The target is a bacterial cytidylyltransferase.

Target sequence: MEKGKNKIVATIEARMTSSRLPGKVLKEVLNKPMLYYLIQRLRAVPSIDEIVLATTINQTDDVLVDFAKNEGISYFRGSENDVMSRVLGAGESAKADIIVEITADCPIIDPAVVDQTIQLYLYNPCDYASNVVVRSYPIGMDTQVFSLDTLKKSFSLTEDKLDREHVTRHIRQNPNLFKQVHLVSSYLDYWPELAITLDEVSDYELIKKIIEYFYEKNPLFTCADIVALIKEKESWVAINRDVKRKGLN

Starting minibinder: MTLEEKVEALAERYGLEVVRFRLGGEVNYFFASPDDDEAPGFSIATDEEFEEAEREVDEFYRR

Predicted starting complex, target first:
């Protein structure tokens, strides 16, 4: 594969009804929806050529298509439950060579972490690179990078419902078929137990406080900035500590 | 009643949560059941959209 000329496409999986907090992806902080913050951060990643919102054909997600148009990004509509096919379709619609798979529940993802994961993929012989298999970063920095062809191969080899729902599960579980490399954090970014992902209302409350703290002075605050803040403001850890996470495994 | 008041009243009737957001300079309201993925979800920005949502939500919960 000629990596120096490859089209790198970030796909954002989003739907209005997929969580314990309906509409969370458009819930506002500082009069901007959560999805705005994610898109702004992905736009700061130098190696990303295009952003595609991968949403569903359900009428409830028409508003996400309108949102994508308003933000000037591409969109793709596919299956609600076969998320793997939807991400594949999104990559195909944008003529991607490389997919950077991002979920909409990571609104304060660090663009440097995203780019580091992309660079890890580009400069090492592998089929898959991520920061999710070897846990080191907070939950909410999740970045997975692979070629369109790798996802096509995986798609052809599995019809398992969990593999279709979780996109890269088949890839991650078959290291004999898919060579993997892993991005592991520096000490300043390290906190695998911290969740800054958006699943429930208490997650929203924590993320809101973080955005409100940083945004006016540094809208592209980093993973290290967040970790340092939460270490200083220890009571903030408790805000979402009891949320049960599903789908990460 | 304002659109916001109507949406809040409908959501309260069935224990739904309301999310308020701006899209294209207009205020939108979205609601769905947090505990029932089969329950309908609605995005509302106009009185017409509210009336359609109310009919569908009322019909769903009548069953």
């Amino acid at each position: 594969m000629e990596k120096g000329k490859n089209k790198i496409v970030a796909t954002i999986e989003a739907r209005m009804t997929s969580s314990r907090l309906p509409g969370k992806v458009l819930k506002e902080v500082l009069n901007k929806p959560m999805l705005y913050y994610l898109i702004q951060r992905l736009r700061a990643v130098p190696s990303i050529d295009e952003i595609v919102l991968a949403t569903t054909i359900n009428q409830t997600d028409d508003v996400l298509v309108d949102f994508a148009k308003n933000e000037g990004i591409s969109y793709f509509r596919g299956s609600e439950n076969d998320v793997m096919s939807r991400v594949l379709g999104a990559g195909e619609s944008a003529k991607a060579d490389i997919i950077v798979e991002i979920t909409a529940d990571c609104p304060i993802i660090d663009p440097a972490v995203v780019d580091q994961t992309i660079q890890l993929y580009l400069y090492n012989p592998c089929d898959y690179a991520s920061n999710v298999v070897v846990r080191s970063y907070p939950i909410g920095m999740d970045t997975q990078v692979f070629s369109l062809d790798t996802l096509k191969k995986s798609f052809s080899l599995t019809e398992d419902k969990l593999d279709r729902e979780h996109v890269t599960r088949h890839i991650r579980q078959n290291p004999n078929l898919f060579k993997q490399v892993h991005l592991v954090s520096s000490y300043l970014d390290y906190w695998p137990e911290l969740a800054i992902t958006l699943d429930e209302v208490s997650d929203y409350e924590l993320i809101k406080k973080i955005i409100e703290y940083f945004y006016e002075k540094n809208p592209l605050f980093t993973c290290a900035d967040i970790v340092a803040l939460i270490k200083e403001k220890e009571s903030w850890v408790a805000i979402n500590r009891d949320v049960k996470r599903k789908g990460l495994n | 009643m304002t659109l916001e008041e109507k949406v809040e009243a409908l959501a309260e009737r069935y224990g739904l949560e309301v999310v308020r957001f701006r899209l294209g300079g207009e205020v939108n309201y979205f609601f769905a059941s947090p505990d029932d993925d089969e329950a309908p979800g609605f995005s509302i920005a106009t009185d017409e959209e509210f009336e359609e949502a109310e009919r569908e939500v009322d019909e769903f919960y009548r069953r």

All structures and binding outcomes here are computed predictions, and none has been measured.

The first mutant carries G24Y, at a binder loop glycine that only grazes the target's N70. Before it goes on the order sheet, does it hurt binding relative to the reference, the best design so far and for now the starting one? Yes, predicted binding suffers, and the mutant cannot be placed reliably on the target. Glycine allows backbone angles that other residues find costly, so tyrosine may strain the loop or simply lack room.

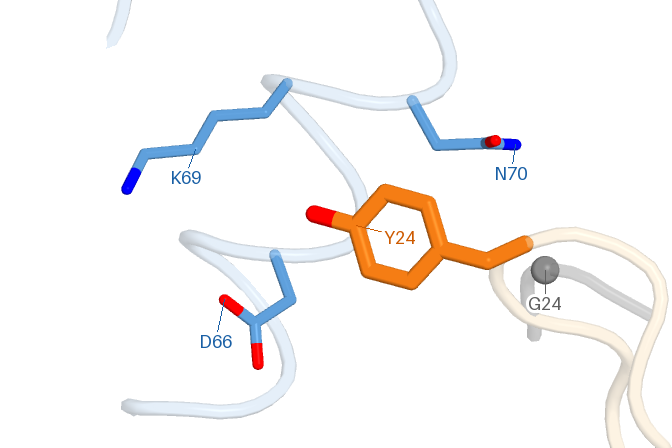
G24Y near the target's D66, K69 and N70, with the old residue in gray, the new one in orange and target residues in blue. The close-ups each come from a single predicted structure, whose polar contacts are dashed; the text follows the consensus of the predictions, so the two can differ.

A32, on the binder's second strand, rests against the target's P22. Does A32W compromise binding? Yes, binding is predicted to be compromised, and no dependable pose emerges. Aromatic rings often stack well on proline, but tryptophan is probably too large for a space that alanine already reaches across.

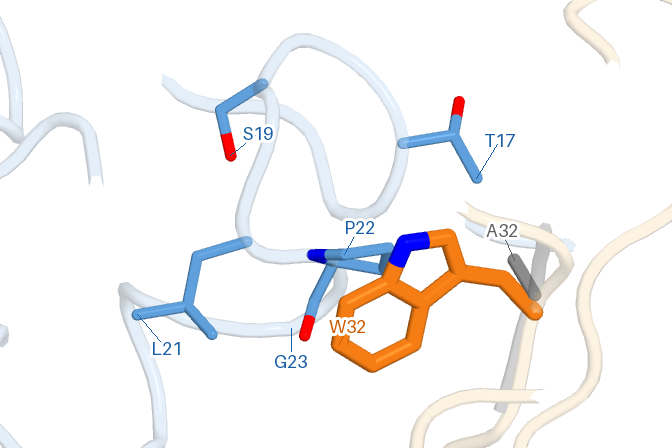
A32W laid onto the reference pose, with the target's T17, S19, L21, P22 and G23.

On the binder's first strand, E17 brushes the target's P22, while L23 packs against the target's D66, F67 and N70. How would E17R+L23I change engagement with the target? It greatly weakens predicted engagement and leaves the pose uncertain. Isoleucine branches closer to the backbone than leucine and may fit that helical surface poorly, though the charge reversal at position 17 could also be responsible.

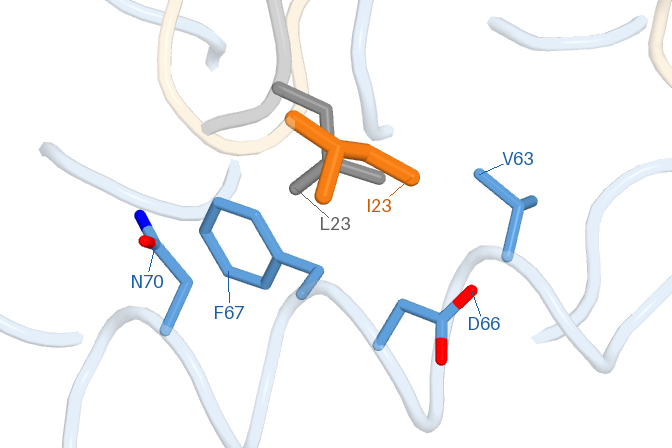
L23I laid onto the reference pose, with the target's V63, D66, F67 and N70.

The binder's R22 makes a backbone hydrogen bond to the target's E28, and its loop residue P34 lies against the target's P22. Does R22V+P34K retain, exceed or fall short of the reference's binding? It falls far short in the prediction, with no trustworthy placement. Valine removes a polar, positive side chain beside an acidic target residue, and lysine gives up proline's rigidity. Either could matter.

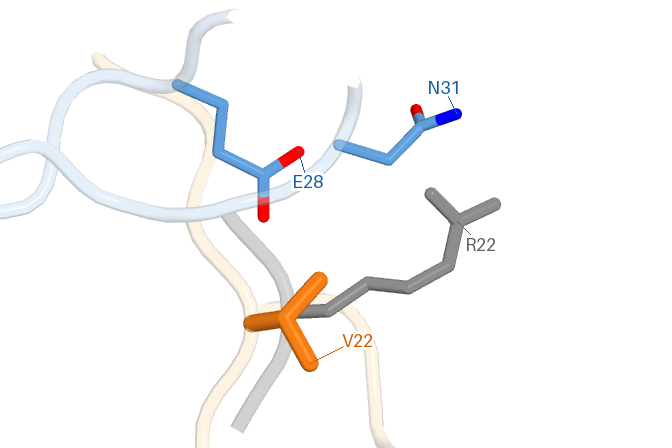
R22V laid onto the reference pose, with the target's E28 and N31.

R22D+L23E alters both the binder residue bonded to the target's E28 and the leucine lying on the target's D66, F67 and N70. Would it tighten or loosen the grip? It is predicted to loosen it sharply, and the model settles on no clear pose. Repulsion is a likely cause, since the new carboxylates would sit near the target's acidic E28 and D66. The target's F67 would also lose a nonpolar partner.

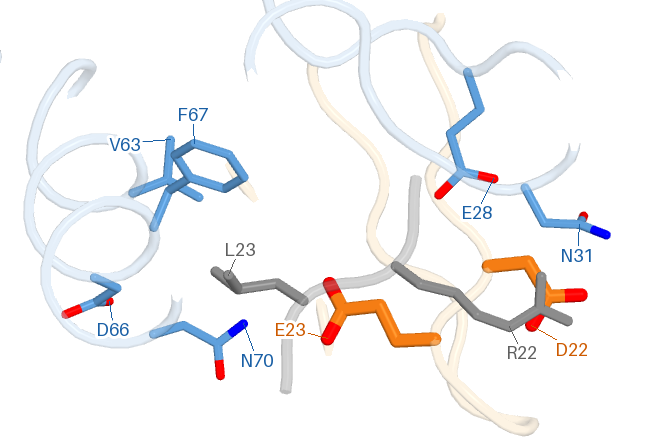
R22D+L23E laid onto the reference pose, with the target's E28, N31, V63, D66, F67 and N70.

The binder's F21 packs against the target's L26, E28 and V63, and S43 on its third strand also touches V63. If we order F21Y+S43T, should we expect binding to suffer? Yes, and badly: the prediction yields no convincing complex. Both changes add bulk around the target's V63, and tyrosine brings a hydroxyl into a largely nonpolar patch. Crowding is plausible, but this mutant cannot separate the two effects.

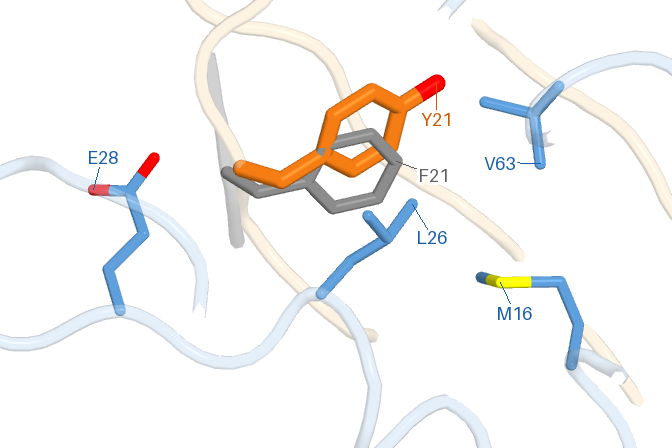
F21Y with the target's M16, L26, E28 and V63.

The binder's V19 sits against the target's G23 and K27, and its loop residue G41 lightly touches the target's T60. Is binding compromised by V19R+G41P? Yes, severely, according to the model, which finds no reliable arrangement. Arginine would put a long, positive side chain beside the target's K27, while proline restricts the loop and removes a backbone NH. Both are plausible liabilities.

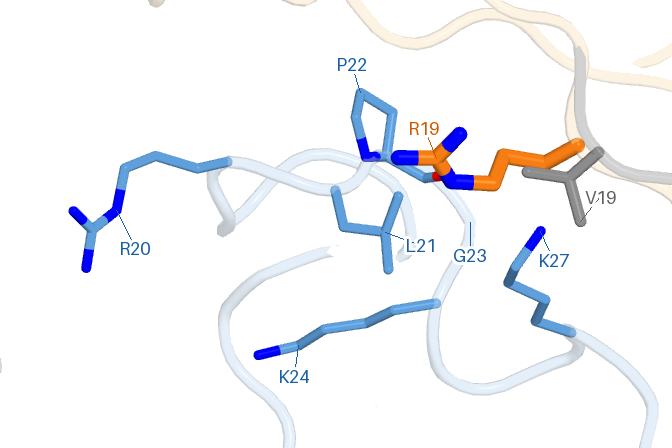
V19R laid onto the reference pose, with the target's R20, L21, P22, G23, K24 and K27.

L23R+P34A replaces the binder's leucine on the target's D66, F67 and N70, along with its proline on the target's P22. What does that do to engagement? It weakens predicted engagement, and the binding mode is left in doubt. Arginine could in principle pair with D66, but any such gain seems not to offset the lost leucine packing, a more flexible loop at position 34, or both.

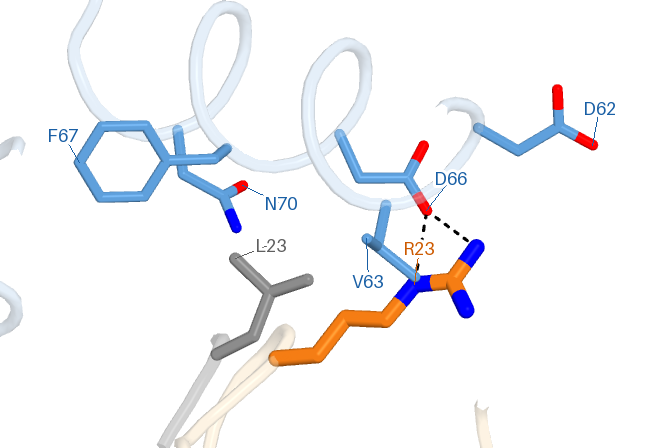
L23R with the target's D62, V63, D66, F67 and N70.

F21Y+G41S changes the binder's ring against the target's L26, E28 and V63, and the glycine grazing the target's T60. Does it match, beat or trail the reference? It trails in predicted binding, again without a credible pose. Both mutants containing F21Y lose ground, which casts suspicion on the hydroxyl. Each has a second change, however, so tyrosine's share remains uncertain.

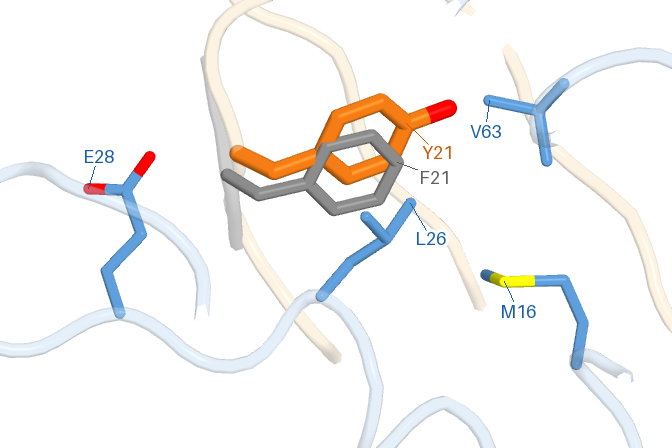
F21Y with the target's M16, L26, E28 and V63.

F21L changes only the binder's phenylalanine on the target's L26, E28 and V63. Tighter grip or looser? Much looser, by prediction, and the mutant has no well-defined position on the target. This time the loss belongs to position 21 alone. Leucine is also nonpolar, so the patch probably needs the reach and flat face of the phenyl ring.

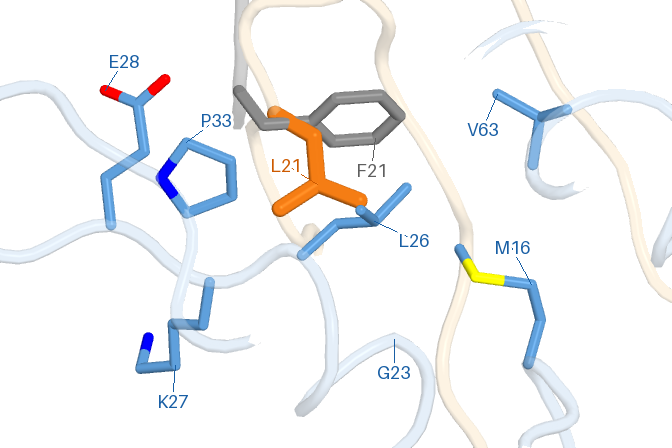
F21L laid onto the reference pose, with the target's M16, G23, L26, K27, E28, P33 and V63.

R22H+A32G changes the binder's arginine with a backbone bond to the target's E28, and its alanine against the target's P22. Before we order it, does it hurt binding? No, it is predicted to help, and this mutant becomes the reference. H22 keeps the backbone bond and adds a further hydrogen bond to E28, while G32 only skims P22. A compact polar ring may suit E28 better than arginine, valine or aspartate, and glycine may let the strand settle closer. Neither change can be credited alone.

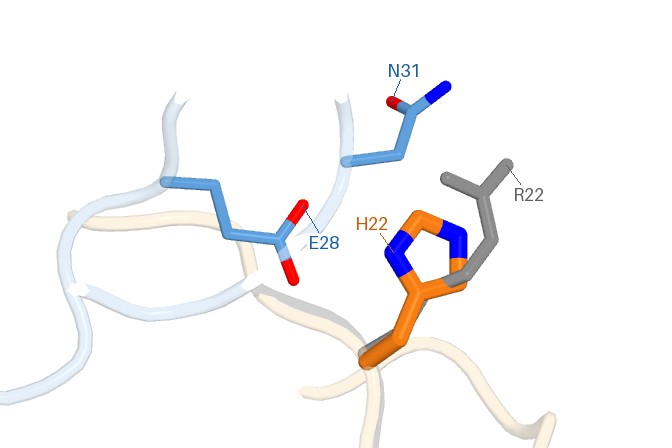
R22H with the target's E28 and N31.

The binder's S43 touches the target's V63, while its neighbor I44 has no lasting target contact. Does S43A+I44V compromise binding? It doesn't; predicted binding is much stronger, and both changes pass into the new reference. A43 still packs on V63 and V44 makes no steady contact, but the pose shifts. The binder's V19 trades the target's K27 for L26, its F30 leaves the target's P22 and G23 and gains V63, and its D37 gains a hydrogen bond to the target's T17. Dropping the serine hydroxyl may suit the nonpolar V63, and the smaller valine may adjust the binder's own packing, but their contributions are not separated.

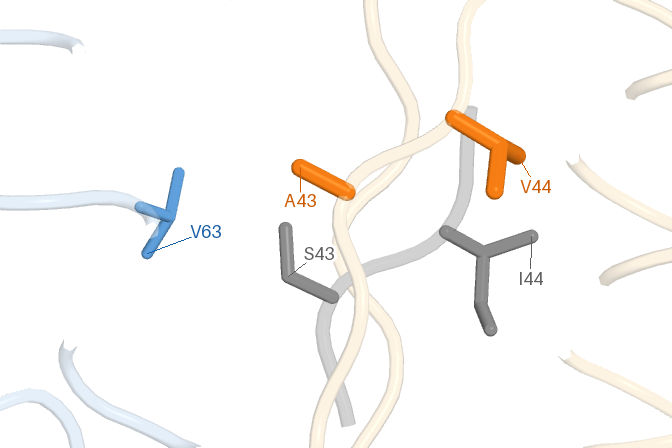
S43A+I44V with the target's V63.

The binder's loop residue D37 now forms a salt bridge with the target's R15 and hydrogen bonds to its T17. It also packs against the target's T17 and E80, close to the negative charge of E80. How would D37H affect engagement? It strengthens predicted engagement, and the reference takes on H37. Histidine gives up the R15 and T17 contacts, packs against the target's N58 and E80, and hydrogen bonds to E80. Turning a repulsion into a hydrogen bond apparently outweighs the lost salt bridge.

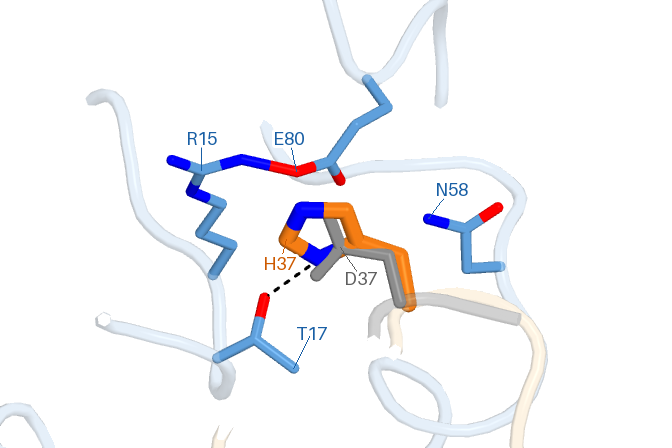
D37H with the target's R15, T17, N58 and E80.

In this reference, the binder's E17 packs against the target's P22, and its L23 still lies on the target's D66, F67 and N70. Does E17I+L23W retain, exceed or fall short of its binding? The prediction falls far short, and no secure pose is found. Tryptophan may overfill the leucine's place. Every mutant that replaces L23 has lost ground, which suggests a preference for leucine's shape, though each also carries another change.

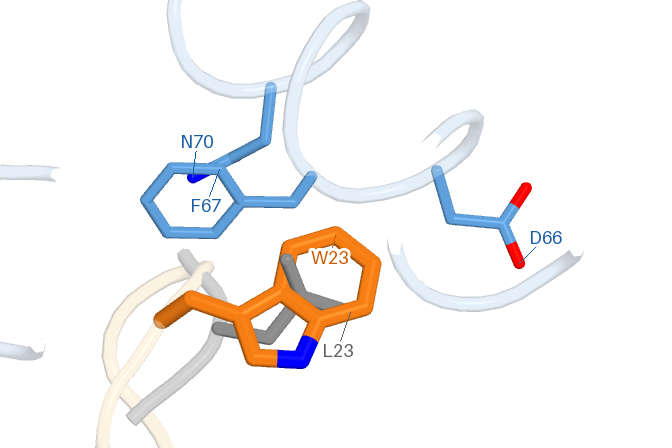
L23W with the target's D66, F67 and N70.

G32A+H37D restores two starting residues. The binder's G32 now has no steady target contact, while its H37 touches the target's N58 and bonds to E80. Would the pair tighten or loosen the grip? It loosens the predicted grip greatly, so the reference stands. Neither A32 nor D37 holds a lasting contact. The binder's F30 regains the target's G23, but its V19 loses the target's L26, and the hydrogen bonds from its H22 to the target's N31 backbone and from its G41 backbone to the target's Q59 disappear. The drop is larger than the earlier gain from D37H, hinting that alanine at position 32 also costs something, perhaps by altering how the binder sits.

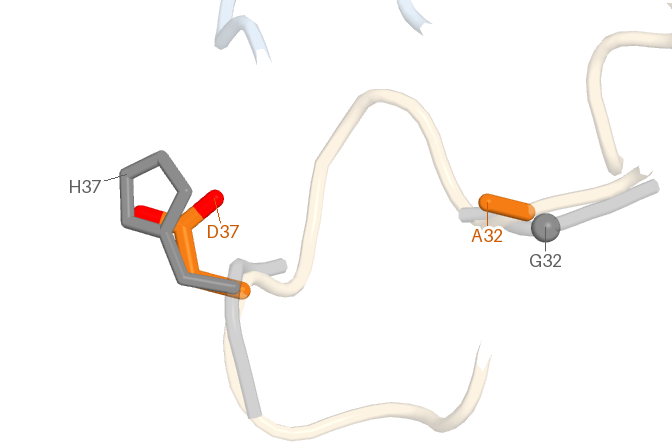
G32A+H37D, with the reference binder laid onto the mutant's pose and no target residue close enough to be drawn.

The best design overall carries R22H+A32G+D37H+S43A+I44V. It has a confidently modelled interface and is predicted to bind far better than the start.

Final minibinder: MTLEEKVEALAERYGLEVVRFHLGGEVNYFFGSPDDHEAPGFAVATDEEFEEAEREVDEFYRR

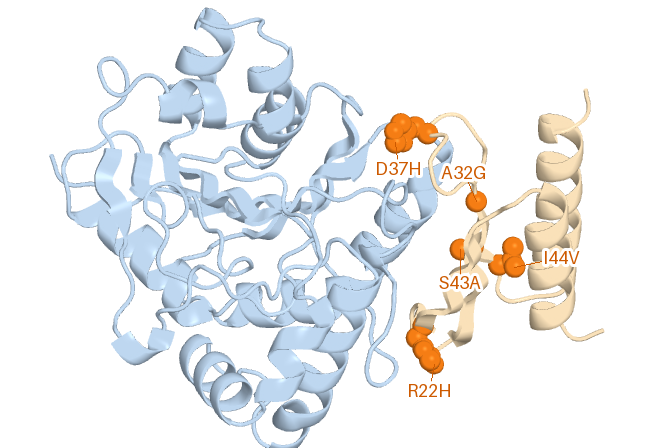
The whole final complex, with the target in pale blue, the binder in pale orange and side chains that differ from the start as orange spheres.

For this target, the predictions favor a closely fitted nonpolar center. On the binder, that means phenylalanine at 21 against the target's L26, E28 and V63, leucine at 23 against its D66, F67 and N70, valine at 19 against its G23 and L26, and phenylalanine at 30 against its M16 and V63. The evidence is most direct for F21, and F30 was never varied. Small residues are favored nearby: glycine at 32, and alanine at 43 together with valine at 44.

Around that center, the predictions favor hydrogen-bonding partners for the target's glutamates, with binder histidines at 22 for E28 and at 37 for E80. They also support keeping the binder's loop residues G24, P34 and G41, the last two of which make backbone hydrogen bonds to the target's S18 and Q59, respectively. They disfavor bulky residues at binder positions 24 and 32, a smaller side chain at 21, and acidic side chains near the target's E80. On the evidence of paired changes, they also argue against acids near the target's E28 and D66, and against arginine at binder position 19 or tyrosine at 21.